The target was methyltransferase-like protein 27 from Lingula unguis, or possibly one domain of it. Its site was a surface of helices and loops, with hydrophobic side chains among charged ones.

Target sequence: MSSEKVRGVVTDITRLDITNDEVMDKYKVWAQSYDEDLSFIEYNPPKIGASELSKLLGDNKNALILDAAAGTGLVAIELKKNGFQNIDALDASAEMLEKAKEKKLYNNVICDFMGPNRLDIKDDTYDGVVTVGSFCPGHVNGSCLAELIRIVKPGGYIVIALKKVFLPVLGYNGQGLHEIMDEHTKAGRWDVLANHPIPRYHEMEEGMLYIFRIKVQGF

The starting design was a minibinder of 88 residues: QKLALTELEFDKVVNDLTIIITHYMRKGTGVEKALSYVREIAESDLKDAIKKSKEYKEIYDKLMEAKTLEEAAEAKELLIKLYEEAKQ

The predicted pose of the binder on its target:
């Protein structure tokens, strides 16, 4: 495997016309070599997401965290290095989660989609949610944001990092991701603590970093 | 000097332009917003290549001056052609 071939795999699984069914099929196969393949390229999202949430939670090492779209668990590895132990995983791919479970990182593992669906998680459960590399074509879009607000405690955080070029193309019901985020801000559901690009998110690609602090109970 | 863009630089700019142009062509609205993103990509990703090559400068100018997504797409295809010819 070469860096060039890994870049081709990433480009194919995130192409604009990819369906969620195709995404699920590709991760089912890719789970076996995912971590090794990513070692051939500069892939920073797990470190970025974990670092940002760790700064926000500070010394609250007992914080309950959801690693949303956890994949094989790369974010949780970094969170554990920073002293956080109470981590749950959510991912739609059972095969990716089996790889994550092998790493013994999580208290609970939830296999479900991040979308408009209701998760089997109670209101106001988490001190923080981190999701990186999830907002891609055919993967996660803004339809999940209402549910993420519901499951995070008032005063808790949502950390989202995505590839900047995807920001204008990820939408739901005719609204782009930033319009959906702006609606939640305008409705007073969260405060915006970060909304800016980050360099070298994924090799030369810039990312966008969003950090929200939740203001509402339930939702 | 043989290649004004590395393979990694070429792959990034073409992929990002393709994503924006294809999305907004399918959407059928938001042309001015799309062209703003096209200009941002060109400014970021071609800034070094235009110092090295008149042909890349011409492509950069077409991207910056595009008034339609079709014009932006044509410039993207010229970029691909120029890179592929130089790569040989």
């Amino acid at each position: 495997m070469s860096s060039e071939k890994v870049r081709g795999v990433v480009t194919d699984i995130t192409r604009l016309d990819i369906t969620n069914d195709e995404v699920m099929d590709k991760y089912k196969v890719w789970a076996q070599s995912y971590d090794e393949d990513l070692s051939f390229i500069e892939y920073n999202p797990p470190k970025i997401g974990a670092s940002e949430l760790s700064k926000l939670l500070g010394d609250n090492k007992n914080a309950l965290i959801l690693d949303a779209a956890a994949g094989t668990g790369l974010v949780a590895i970094e969170l554990k290095k920073n002293g956080f132990q109470n981590i749950d995983a959510l991912d739609a791919s059972a095969e990716m989660l089996e790889k994550a479970k092998e790493k013994k990182l999580y208290n609970n593992v939830i296999c479900d989609f991040m979308g408009p669906n209701r998760l089997d998680i109670k209101d106001d459960t988490y001190d923080g949610v981190v999701t990186v590399g999830s907002f891609c074509p055919g993967h996660v879009n803004g339809s999940c944001l209402a549910e993420l607000i519901r499951i995070v405690k008032p005063g808790g955080y949502i950390v989202i990092a995505l590839k900047k070029v995807f920001l204008p193309v990820l939408g739901y019901n005719g609204q782009g991701l930033h319009e959906i985020m702006d609606e939640h801000t305008k409705a007073g559901r969260w405060d915006v603590l970060a909304n800016h690009p980050i360099p070298r998110y994924h090799e030369m690609e810039e990312g966008m970093l969003y950090i929200f602090r939740i203001k509402v109970q339930g939702f | 000097q043989k290649l004004a863009l590395t393979e990694l630089e070429f792959d990034k700019v073409v992929n990002d332009l393709t994503i924006i142009i294809t999305h907004y062509m399918r959407k059928g609205t938001g042309v001015e917003k799309a062209l703003s993103y096209v200009r941002e990509i060109a400014e970021s990703d071609l800034k070094d290549a235009i110092k090295k090559s008149k042909e890349y400068k011409e492509i950069y100018d077409k991207l910056m001056e595009a008034k339609t997504l079709e014009e932006a797409a044509e410039a993207k295809e010229l970029l691909i052609k120029l890179y592929e010819e130089a790569k040989q």

The site included the target's helical residues E4, R7, T11 and K164 through V169, and its loop residues L16, D17 and E203 through E205. All structures here were computed, and each shift in binding reflects how a prediction model judged the interface, with nothing measured. The starting design had no reliable placement on the target.

Step 1 made the binder changes T18->V and Y24->N, and predicted affinity was lower. Both lay in the first helix, where one swapped a hydroxyl for a methyl and the other replaced an aromatic ring with a small amide. The binder was not reliably placed before or after, so contacts could not explain the drop.

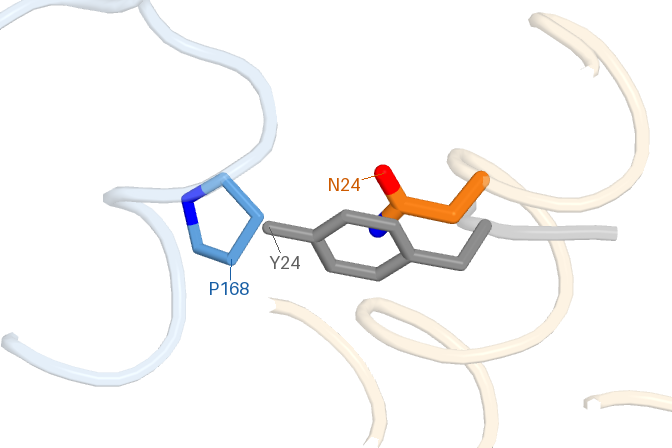
Y24->N near target P168, with the old side chain in gray, the new one in orange and target residues in blue. Throughout, dashed lines are the polar contacts of just the one model drawn; the text counts only contacts that most of the models share.

Step 2 paired I20->A with T22->I, which was expected to hurt binding. The pair removed hydrophobic bulk at one point on the first helix and added it at another. The binding position remained uncertain, and the two effects could not be separated.

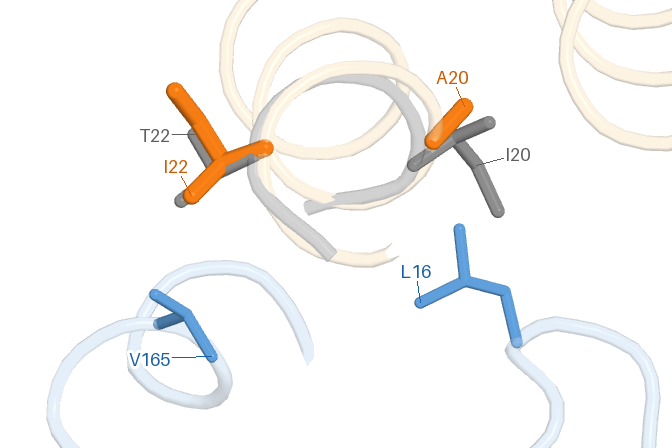
I20->A and T22->I near target L16 and V165, with the old binder laid onto the new pose.

In step 3, I19->V and Y37->K gave lower predicted affinity. The first shortened a hydrophobic side chain, while the second put a flexible positive charge in place of a ring on the second helix. There were no dependable contacts to interpret.

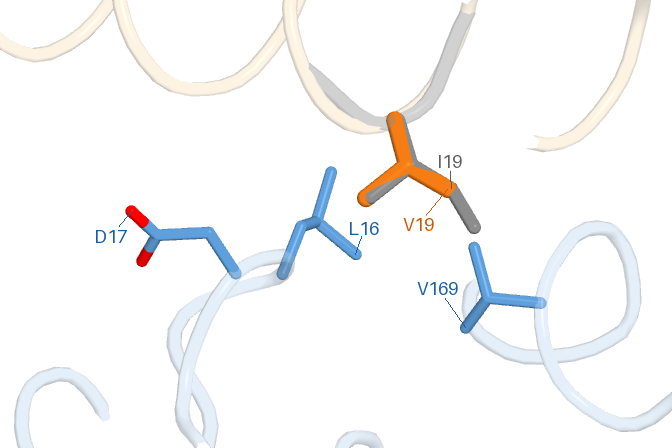
I19->V near target L16, D17 and V169, with the old binder laid onto the new pose.

Step 4 tried R26->Q alone, and the change was expected to hurt. It removed a positive charge from the first helix, but with neither version settled on the target, the cause was unclear. The starting design remained the best design so far.

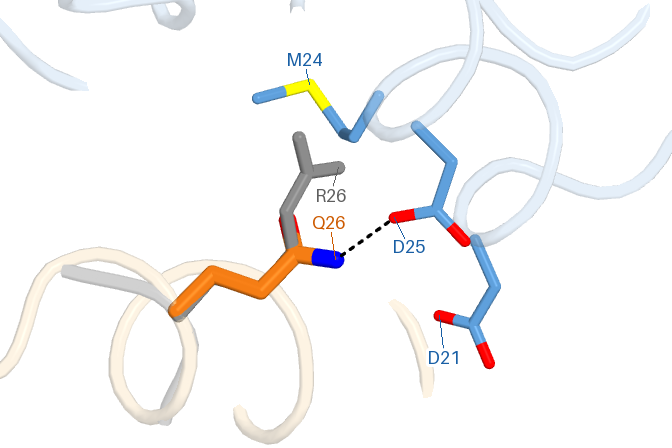
R26->Q near target D21, M24 and D25, with the old binder laid onto the new pose.

Step 5 combined E7->K and K12->I, and predicted affinity was higher. The binder now took a defined position. Its K7 lay against target E4 and formed a salt bridge, where the old glutamate might have been repelled. Its I12 rested on target M204 and E205, offering a nonpolar surface suited to methionine. Either change or both could have driven the gain, and both were carried forward.

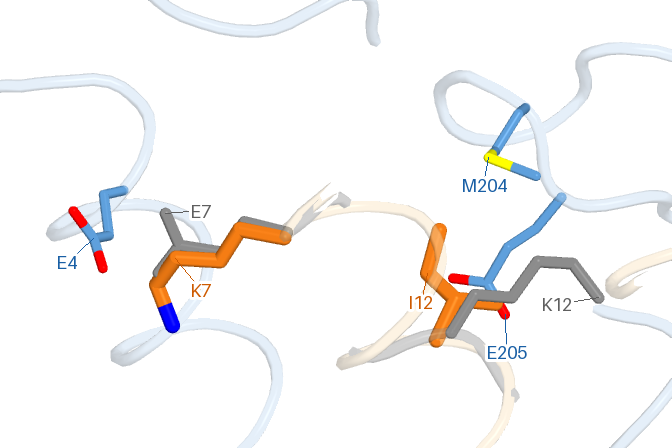
K12->I and E7->K with target E4, M204 and E205.

With I12->Y and Y24->E in step 6, predicted affinity was much lower. Binder I12 had touched target M204 and E205, and binder Y24 had rested on target P168. The variant lost its defined position. Tyrosine may have been too bulky at 12, or glutamate a poor substitute for a ring against proline.

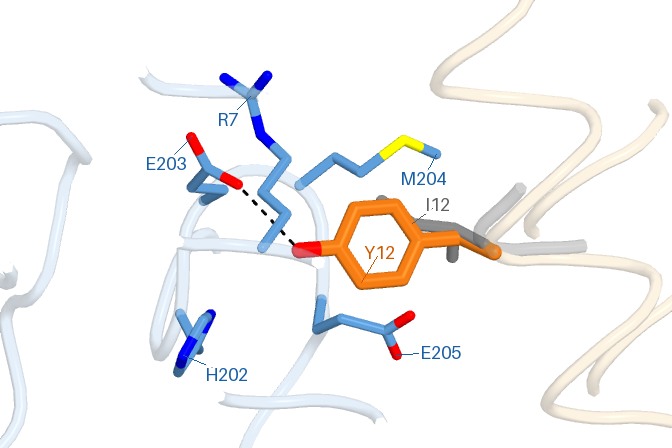
I12->Y with target R7 and H202 through E205.

Step 7 made I19->V on its own, a change expected to hurt greatly. The binder's isoleucine had been in contact with target V165 and V169, and with valine the complex was no longer modelled with confidence. Valine is just one carbon smaller, which suggested that this hydrophobic contact depended on the extra reach.

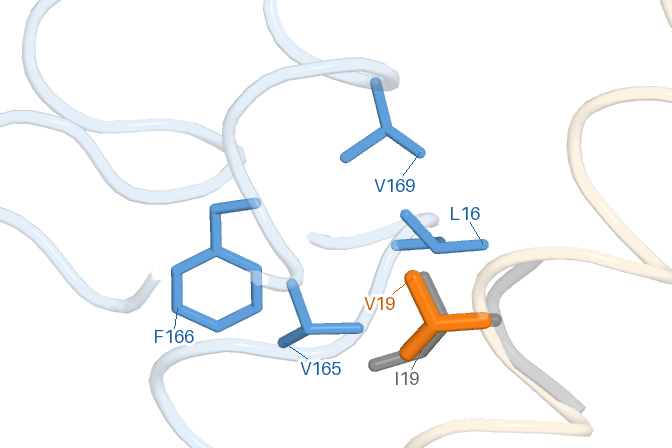
I19->V with target L16, V165, F166 and V169.

Y37->F followed in step 8, and predicted affinity was far lower. Binder Y37 had leaned on target P168 from the second helix. Phenylalanine kept the ring and dropped only the hydroxyl, yet the placement became uncertain. The hydroxyl appeared to matter, although no hydrogen bond to the target accounted for it.

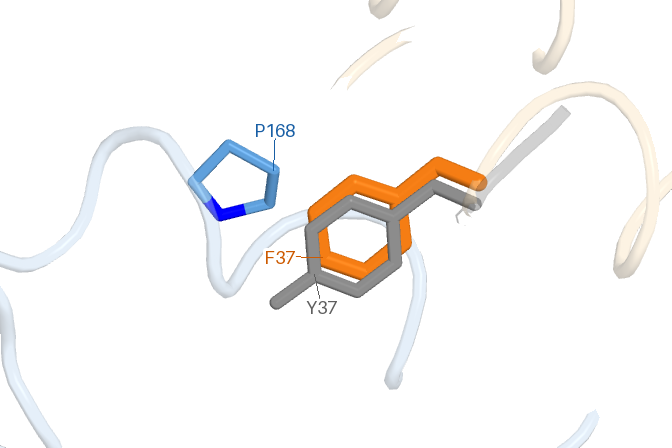
Y37->F with target P168.

Step 9 brought in H23->Y and D45->S, and predicted affinity was much higher. Binder H23 had touched only target V169. Tyrosine reached L16, P168 and V169 and donated a hydrogen bond to the backbone of P168. Binder residue 45, on the second helix, only grazed target M204 in either form, and binder I19 lost its contact with target V165. The larger ring and its hydroxyl offered the likelier explanation, but removing the aspartate's charge could also have contributed. Both changes were kept.

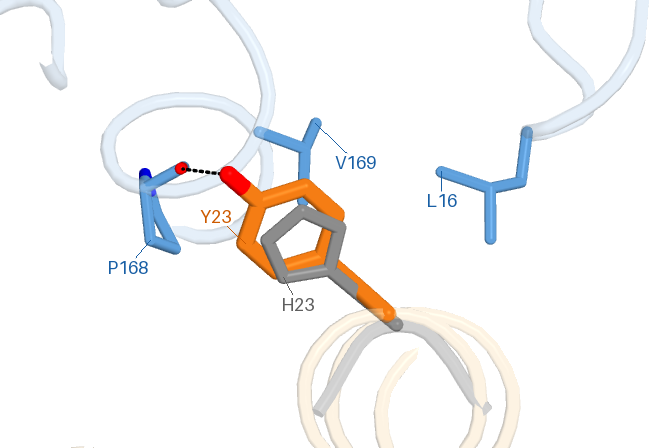
H23->Y with target L16, P168 and V169.

The changes in step 10, I12->K and M25->L, were expected to hurt badly. Binder I12 had sat against target M204 and E205, whereas M25 had no lasting contact with the target. The variant could not be placed reliably. Lysine at 12 had also been present in the unsettled starting design, which hinted that hydrophobic contact mattered more here than a charge opposite to E205. An effect of L25 could not be excluded.

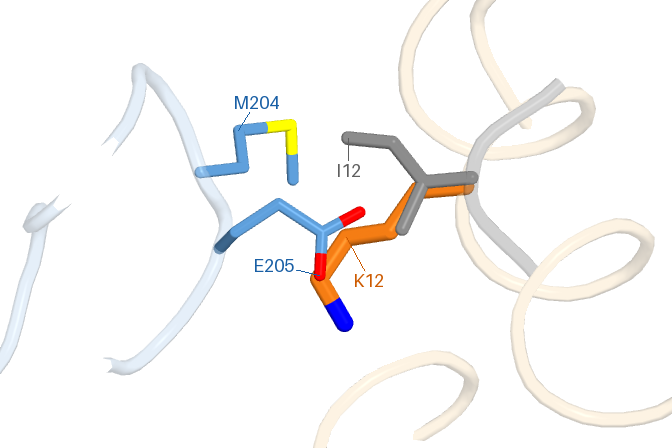
I12->K with target M204 and E205.

For step 11, the changes were D16->T and I20->F, and predicted affinity was much lower. Both original binder residues had touched target V165, and D16 also lay close to the like charge of target E205. Threonine removed that charge, yet no clear binding position survived. The phenylalanine ring may have fitted poorly against V165, or the aspartate may have been useful despite its neighbor.

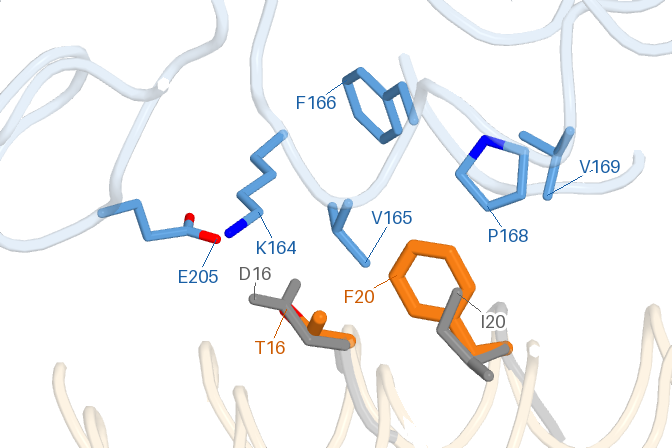
I20->F and D16->T near target K164, V165, F166, P168, V169 and E205, with the variant laid onto the earlier design's pose.

Step 12 introduced I19->W and I20->W, which together were expected to hurt severely. In the best design so far, binder I19 met target F166 and binder I20 met target V165. With the tryptophans, the model no longer settled on a complex. Adjacent large rings probably crowded a surface that had accommodated compact, branched side chains.

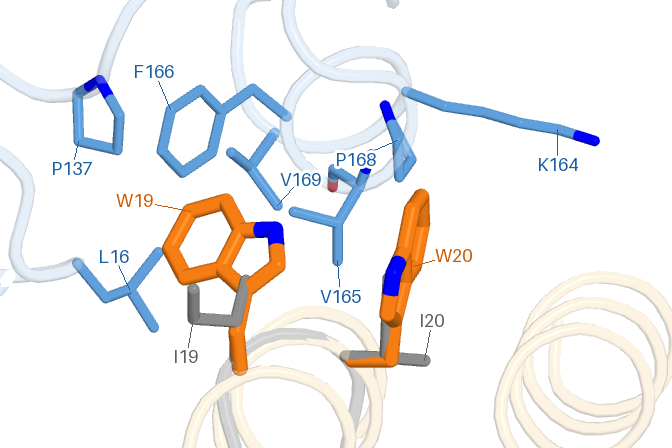
I19->W and I20->W near target L16, P137, K164, V165, F166, P168 and V169, with the variant laid onto the earlier design's pose.

Step 13 made the single change K33->E, and predicted affinity was higher. Neither side chain at this second-helix position held a steady contact with the target. Elsewhere, the salt bridge between binder K7 and target E4, which had lapsed since step 5, returned. The charge reversal may have acted through the binder's own structure or longer-range electrostatics, but the local contacts gave no explanation. The change was carried forward.

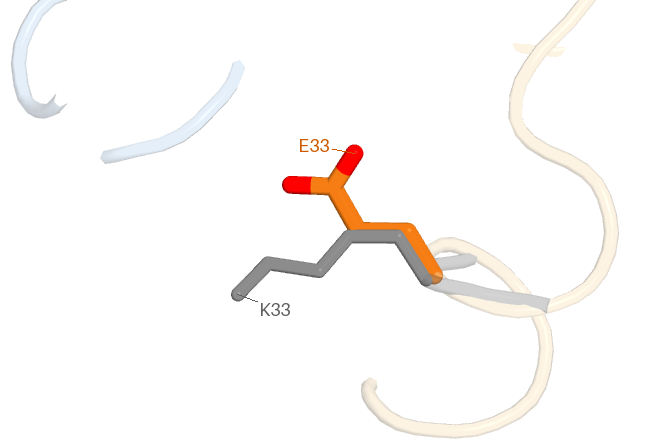
K33->E, with no target residue close enough to be drawn.

In step 14, Y24->L and S45->L left predicted affinity far lower. Binder L45 settled against target M204, which serine had only brushed. Binder I19 also gained contact with target V165, and I20 with P168. However, L24 lost the contact that tyrosine had made with P168. The new contacts may not have made up for the missing ring, a reading consistent with the asparagine and glutamate variants at 24, though each of those also carried a second change.

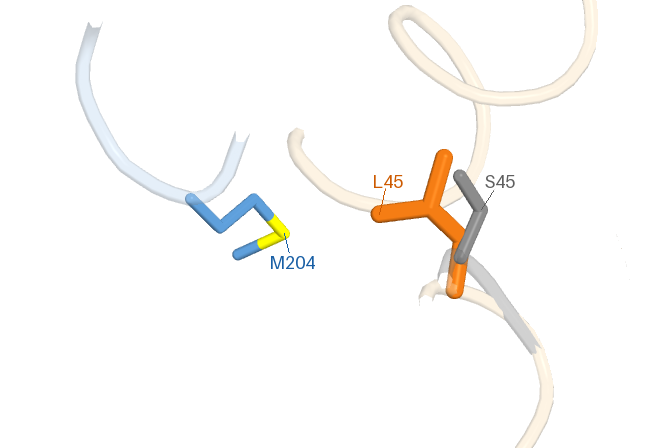
S45->L with target M204.

Step 15 tested I20->T with T22->I, a pair expected to hurt considerably. Binder I20 had rested on target V165 and binder T22 on target L16, and the variant had no dependable placement. Threonine offered V165 a smaller, more polar partner, while isoleucine may have been too large beside L16. As in step 2, the two effects could not be told apart.

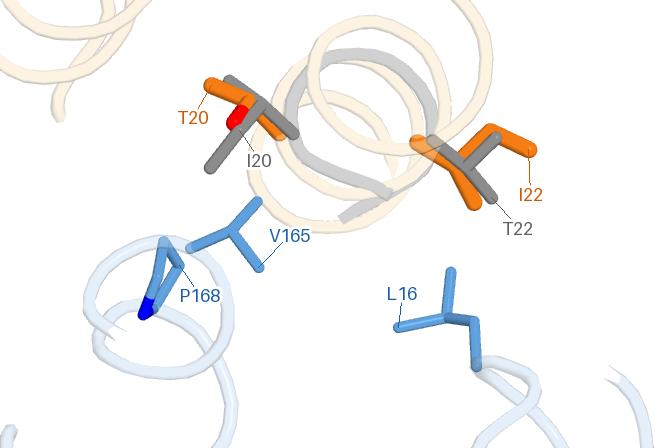
I20->T and T22->I with target L16, V165 and P168.

The best design overall came from step 13 and carried E7->K, K12->I, H23->Y, K33->E and D45->S. It had a confidently modelled interface and much higher predicted affinity than the start.

Final sequence: QKLALTKLEFDIVVNDLTIIITYYMRKGTGVEEALSYVREIAESSLKDAIKKSKEYKEIYDKLMEAKTLEEAAEAKELLIKLYEEAKQ

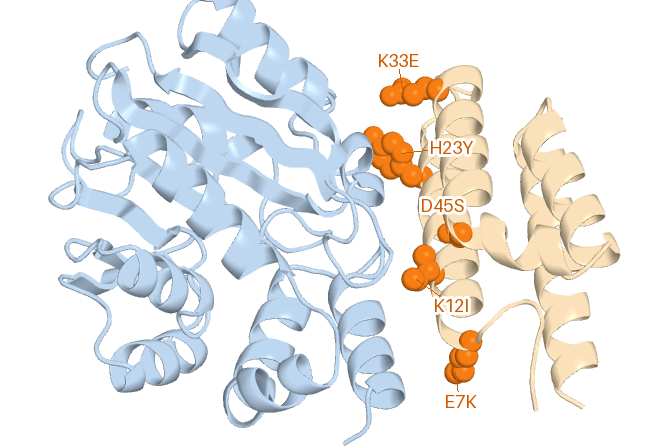
The whole final complex, with the target in pale blue, the binder in pale orange and side chains that differ from the start as orange spheres.

The predictions favored a binder whose first helix covered the target's hydrophobic stretch from V165 to V169 and extended to M204. Compact, branched hydrophobic residues suited binder positions 12, 19 and 20, with isoleucines meeting target M204, F166 and V165 respectively. Tyrosines at binder positions 23, 24 and 37 gathered around target P168, and Y23 added a hydrogen bond to its backbone. Binder T22 touched target L16, while binder L8 and E9 added contact with target M204.

Around this core, the favored design matched charges, pairing binder K7 with target E4, binder R26 with target D17, and binder E40 with target K164. It tolerated binder D16 near target E205 and benefited from glutamate at 33, away from the interface.

The clearest things to avoid were shortening binder I19 and removing the hydroxyl of binder Y37, since each alone sharply lowered predicted affinity. On the weaker evidence of paired changes, the predictions also disfavored large rings at binder positions 12, 19 and 20, lysine at 12, small residues at 20, isoleucine at 22 and loss of the ring at 24.